# Fitting a minibinder to ribosomal protein L16

The surface we are looking at belongs to ribosomal protein L16 from Chlamydomonadales. It offers an exposed strand edge, a neighbouring helix with both charged and nonpolar side chains, and a stretch near the amino terminus.

The target sequence is: MGINNIIMPNTTQLKYGLYGIRALGGRRVAANTIEAVRRTLRRKIKKTARLWVRIAATVPVTRKPLGIRMGKGKGAIDFYATPVRPGQIIFEMDRVPRKVAMQALQAAQYKFPIKLGFVEWS

Our starting minibinder, 87 residues long, is: DRYVEVVDKAFEILREFLREEFGDYKALVEGEVSDDLTTVQLNAYVRTKDGKLYQVYMEVTFDENAEPIGVRPRVKSPEAVAEELSQ

Backbone model:
């Protein structure tokens, strides 16, 4: 039985890469935040590197229309988001040195609203 | 870059410890760095060649020059790990 089969739920295990970025706290995260971080990671790691996004912002967040009376349906969708939990892996990387992976994590941290930690197969 | 340096040094300390303690192993290591970049906490799930699973927690503290000044390992036996996972 492998290490990843014993220890953790699917969302907290590395599935694809040697390096991962995990959330150390929980909150709802918007789609544009996830995309901004993905672009930052892509820029920091080279073309030959592999990058996976482990979360998707598929949950619509609606806003109440102004002036609508009680009994109208839901308002229009404002943005998409996803809940993020402590320990959840957000991104995975491969074909990069550890140094570059950690630099990418720092760059992602500046744009991500939750403190990030690292995960590595050693 | 201090973040990268303390992480690299903490991993080397952990790797040396794990090799000395377990010989051949494979580990999944998770970790975090304190906000002031003085402390790296590592949690390793270590599978040894004989198939036993250990958990190793290690805290490494660093001075202003990113030199380690404290190393605090804790090893959880396979039996303790198995009991904890069964809950």

The binder's first strand pairs with the target's backbone at Phe118, Glu120 and Ser122, while its first helix lies along target residues Arg98 to Gln106. All structures and binding effects here are computed, and would need checking by experiment. We compare each variant with the baseline, the best design so far.

## Around the paired strands

We begin with Ser34 to Tyr in a binder loop and Arg47 to Met in its second strand. Predicted affinity decreases sharply. Ser34 grazes target Lys115 and Arg47 rests on target Ile3, but the variant has no reliable placement, so we cannot tell which edit is responsible.

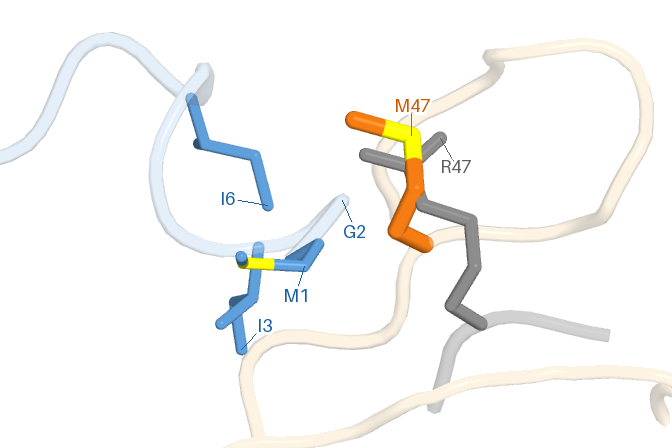
Arg47 to Met near target Ile3 and Ile6, with the old side chain gray, the new one orange and target residues blue. Throughout, dashed lines are the polar contacts of just the one model drawn; the description keeps to bonds found in a majority of the models.

Next come Gly31 to Tyr, Arg47 to Lys and, in the second helix, Leu85 to Glu. Together they are predicted to be strongly deleterious. The original residues meet target Phe118, Ile3 and Ile6 respectively; no trustworthy complex emerges for their replacements. Gly31 pairs through its backbone, where a ring might cause crowding, though putting a charge beside Ile6 could also hurt.

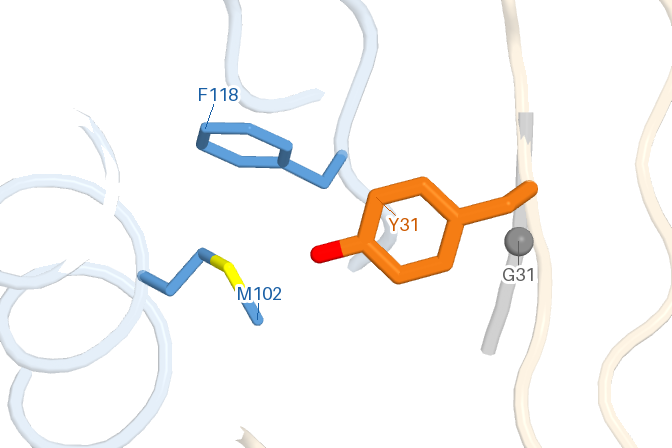
Gly31 to Tyr beside target Met102 and Phe118.

With Arg15 to Lys in the first helix and Arg47 to Gln, predicted affinity increases. Lys15 remains a positive charge near target Arg98, and Gln47 gives up the contact with target Ile3, so the contacts do not explain the gain. Both edits enter the baseline.

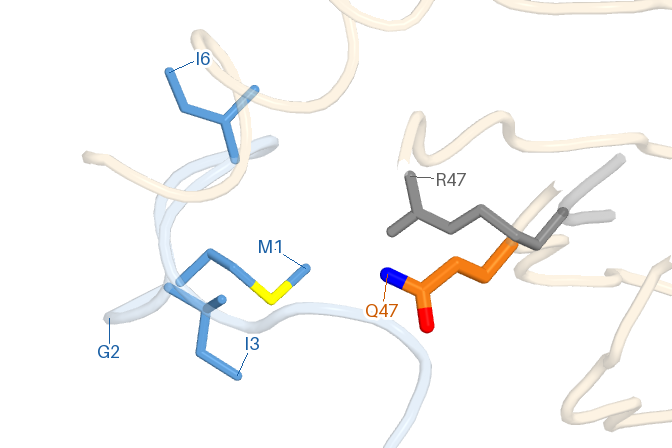
Arg47 to Gln near target Ile3 and Ile6.

Val40 to Trp and Tyr45 to Ser, both in the second strand, bring a large decrease in predicted affinity. In this baseline, Val40 only brushes target Phe118 and Tyr45 has no consistent partner. The variant cannot be placed with confidence; perhaps tryptophan is too bulky, or the tyrosine supports the binder's own fold.

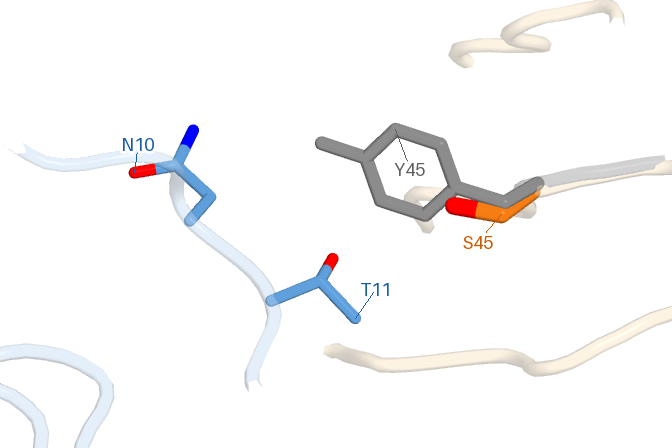
Tyr45 to Ser, overlaid on the baseline pose, near target Asn10 and Thr11.

Now take Leu28 to Ile in the first strand and Glu84 to Gln in the second helix. Predicted affinity decreases. Ile28 keeps leucine's contacts with target Leu14, Val119 and Trp121 but loses Gln13, while position 84 has no lasting contact in either form. This suggests that the patch is sensitive to side-chain shape.

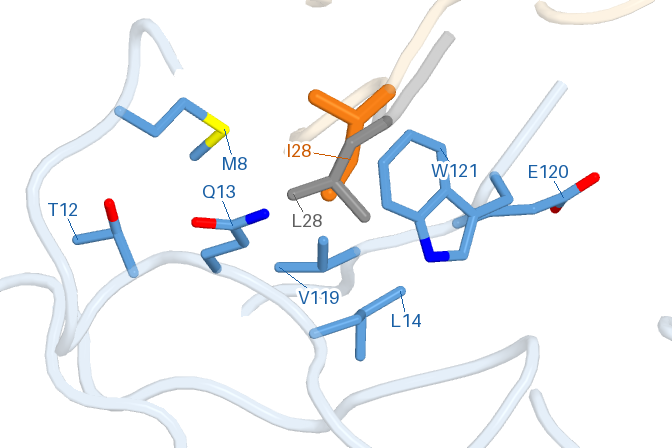
Leu28 to Ile among target Gln13, Leu14, Val119 and Trp121.

Combining Tyr3 to His, Leu28 to Ile and Leu42 to Tyr is predicted to be highly deleterious. In the baseline, Tyr3 on the first helix covers target Met102 and Gln106, and Leu42 on the second strand meets target Phe118. Several packing sites change at once, and without a dependable pose we cannot separate them.

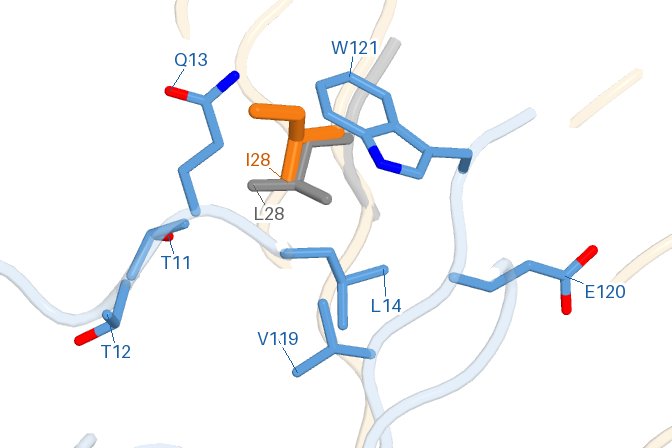
Leu28 to Ile, overlaid on the baseline pose, with target Leu14, Val119 and Trp121.

What about Glu30 to Lys with Glu84 to Arg? Predicted affinity decreases steeply, and the binder's position becomes uncertain. Glu30, on the first strand, forms a salt bridge with target Arg22, whereas Glu84 has no regular partner. Turning that attraction into repulsion is a plausible cause.

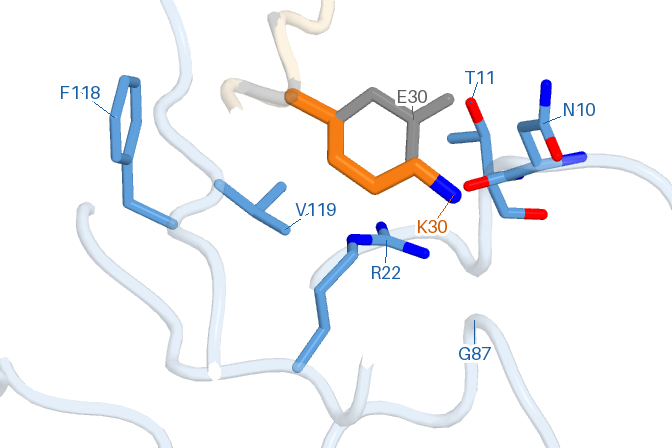
Glu30 to Lys, overlaid on the baseline pose, near target Arg22 and Val119.

Phe11 to Leu in the first helix, together with Leu28 to Gly, is predicted to be strongly deleterious. Leu11 still reaches target Arg98, Phe118 and Glu120. Gly28, however, merely skims target Glu120 and Trp121. With no side chain, it leaves the nonpolar patch uncovered, which probably explains much of the loss.

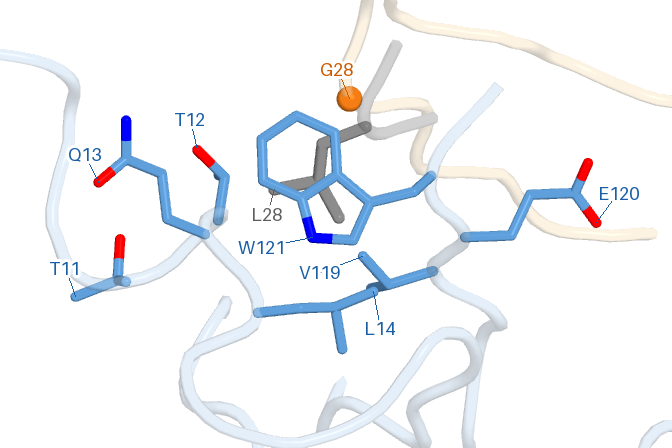
Leu28 to Gly facing target Leu14, Val119 and Trp121.

## The first helix and its neighbouring strand

For Val7 to Leu in the first helix and Glu30 to Met, predicted affinity increases greatly. Leu7 meets the same target residues as valine, Met102 and Phe118, and may fill the space better. Met30 gives up the salt bridge but still lies against target Arg22, and now reaches Val119. Its flexible, uncharged chain may supply packing without the repulsion expected of lysine.

Elsewhere, binder Val4 and Asp8 gain contacts along the target helix, while Tyr3, Phe11 and Leu42 lose some packing. Neither edit can take sole credit, and both are carried forward.

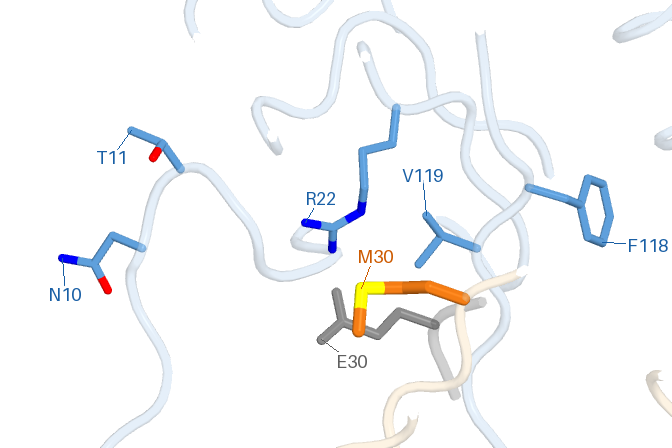
Glu30 to Met beside target Arg22 and Val119.

Leu7 to Val and Asp8 to Tyr, neighbours on the helix, decrease predicted affinity sharply, leaving no credible pose. Valine shortens the side chain facing target Met102 and Phe118. Tyrosine removes an aspartate that pairs with target Arg98 and nestles against Lys99 and Met102. Since earlier designs dock with Val7, suspicion falls more on Tyr8.

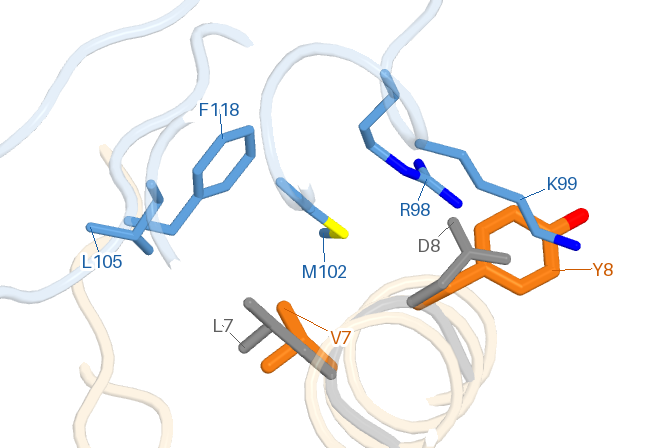
Leu7 to Val and Asp8 to Tyr, overlaid on the baseline pose, with target Arg98, Lys99, Met102 and Phe118.

Consider Glu12 to Asp on the helix, with Lys26 to Arg and Val29 to Ile on the strand. This set is predicted to be beneficial. Asp12 keeps the salt bridge to target Arg98, though not glutamate's packing against it. Position 26 still leans on target Trp121, and position 29 still pairs with target Glu120.

Nearby, binder Asp8 gains a backbone hydrogen bond with Arg98 and Lys15 settles against Glu120, while binder Tyr25 and Leu28 let go of target Ser122 and Met8 respectively. A subtle reseating may explain the gain. All three edits join the baseline.

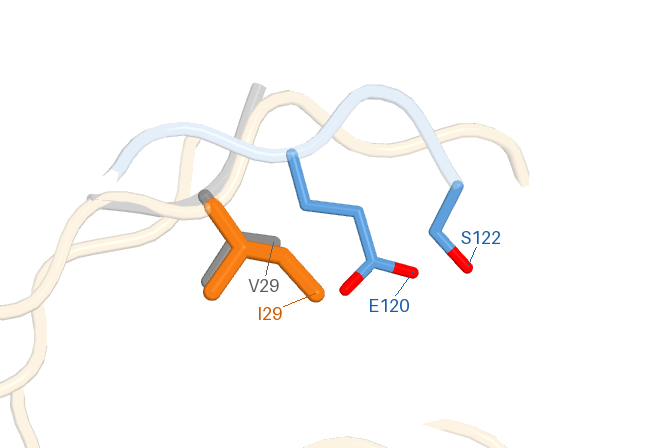
Val29 to Ile beside target Glu120 and Ser122.

With Val4 to Phe and Tyr45 to Ser, predicted affinity decreases substantially. Early in the first helix, Phe4 touches target Lys99, Met102 and Gln103, just as valine does. Tyr45 now rests on target Met8, a contact that serine loses, while binder Ile29 gains one with target Ser122. Both variants containing Ser45 fare poorly, but neither tests it alone.

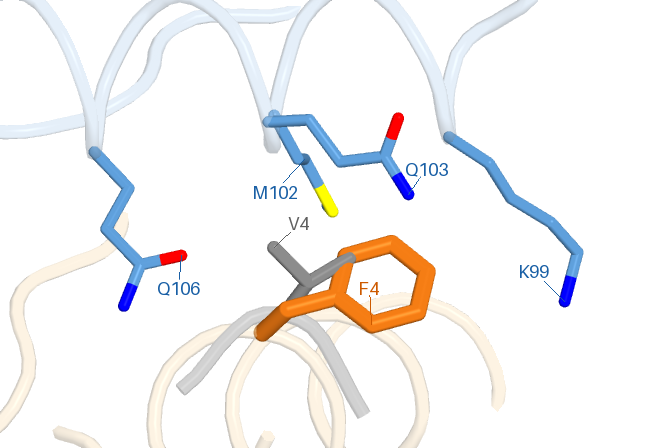
Val4 to Phe against target Lys99, Met102, Gln103 and Gln106.

The combination of Asp8 to Lys, Asp12 to Asn and Gln47 to Met is predicted to be severely deleterious. Both salt bridges to target Arg98 disappear, although Asn12 offers it a hydrogen bond. Lys8 puts a positive charge beside target Lys99, which also loses touch with binder Val4. Position 47 hardly reaches target Ile3 either way, so charge is the likeliest explanation.

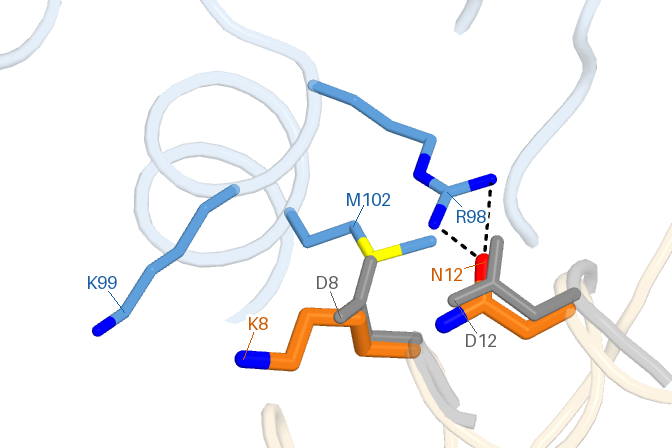
Asp8 to Lys and Asp12 to Asn near target Arg98, Lys99 and Met102.

## The nonpolar contacts and their rim

We turn to Leu7 to Pro, Leu28 to Lys and Tyr45 to Trp. Predicted affinity decreases heavily, and no convincing complex is modelled. Proline could disrupt the helix over target Met102 and Phe118, lysine brings charge to the patch around target Val119, and tryptophan adds bulk by target Met8. Any of these could contribute.

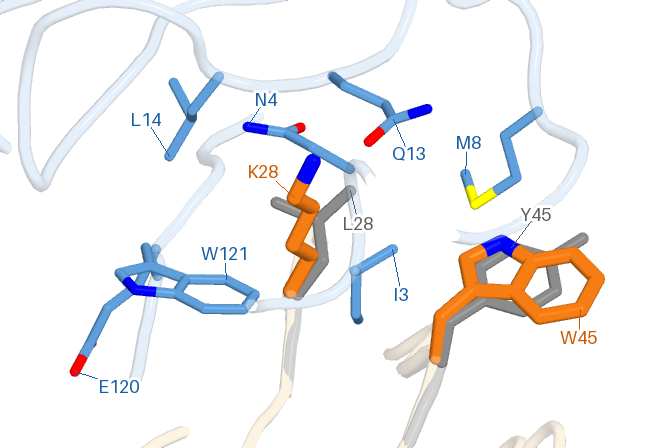
Leu28 to Lys and Tyr45 to Trp, overlaid on the baseline pose, with target Met8, Leu14 and Trp121.

Val4 to Ser with Asp12 to Trp is predicted to be deleterious. Serine keeps valine's partners but offers them less nonpolar surface, and tryptophan replaces the salt bridge to target Arg98 with a glancing contact. New contacts from binder Leu28 to target Met8 and binder Leu53 to target Ile7 apparently do not compensate.

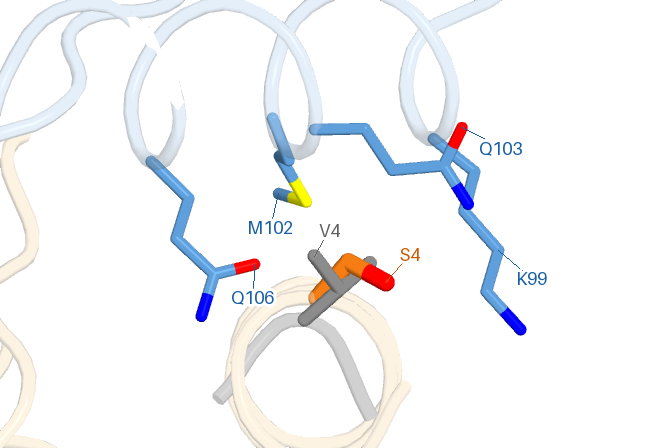
Val4 to Ser beside target Lys99, Met102, Gln103 and Gln106.

Arg26 to Gln and, in the third strand, Leu53 to Gln leave predicted affinity essentially unchanged. Gln26 stays against target Trp121. Where Leu53 has no stable contact, Gln53 hydrogen-bonds to the backbone of target Asn5 and touches Ile6 and Ile7. Added contacts at the rim need not improve a prediction, and the baseline stays as it is.

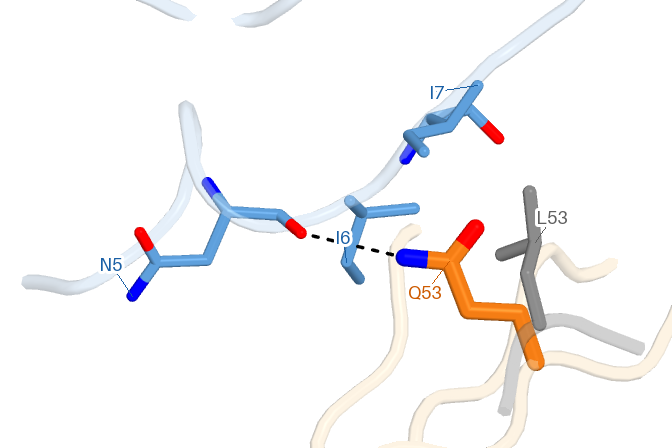
Leu53 to Gln near target Asn5, Ile6 and Ile7.

Pair Val4 to Gln with Ile29 to Phe, and predicted affinity decreases sharply. Gln4 hydrogen-bonds to target Gln103 and Gln106 but leaves Lys99 and Met102. Phe29 keeps the backbone pairing and adds contact with target Ser122, while binder Phe11 and Lys15 lose their packing against target Met102 and Glu120 respectively. The lost packing may outweigh the new hydrogen bonds, which must compete with water.

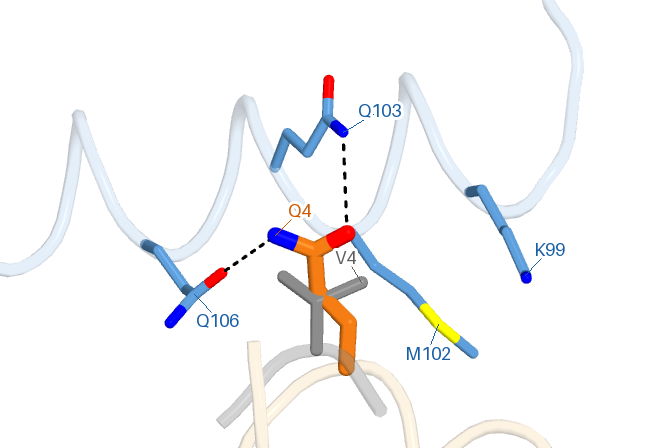
Val4 to Gln with target Lys99, Met102, Gln103 and Gln106.

## The whole interface

The best design carries Val7 to Leu, Glu12 to Asp, Arg15 to Lys, Lys26 to Arg, Val29 to Ile, Glu30 to Met and Arg47 to Gln. Its predicted affinity is far above that of the start, and its interface is modelled with confidence.

Its sequence is: DRYVEVLDKAFDILKEFLREEFGDYRALIMGEVSDDLTTVQLNAYVQTKDGKLYQVYMEVTFDENAEPIGVRPRVKSPEAVAEELSQ

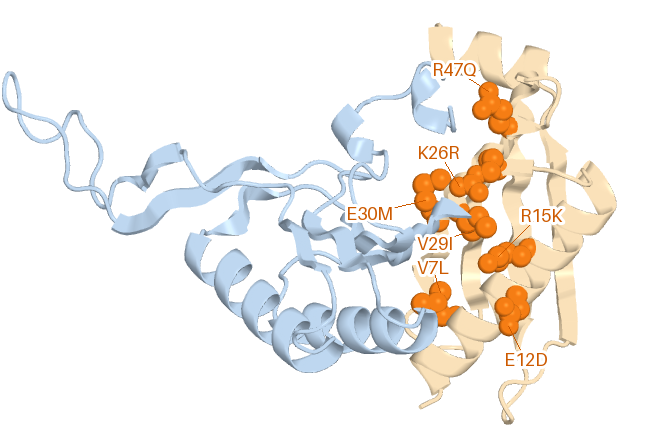
The final complex, with the target pale blue, the binder pale orange and side chains that differ from the start as orange spheres.

So what does this target want? The predictions favor a binder strand whose backbone pairs with the target's edge through positions 27, 29 and 31, with glycine kept at 31. Along that strand, they favor leucine at 28 over target Leu14, Val119 and Trp121, and methionine at 30 across target Arg22 and Val119.

On the binder's helix, they favor a nonpolar face of Val4, Leu7 and Phe11 around target Met102 and Phe118, with acidic side chains at 8 and 12 to meet target Arg98.

They argue against positive charge at binder positions 8 and 30, a missing or charged side chain at 28, proline in the helix, bulky or polar replacements at 4, and serine in place of Tyr45. Because every variant combines edits, each of these preferences remains an inference.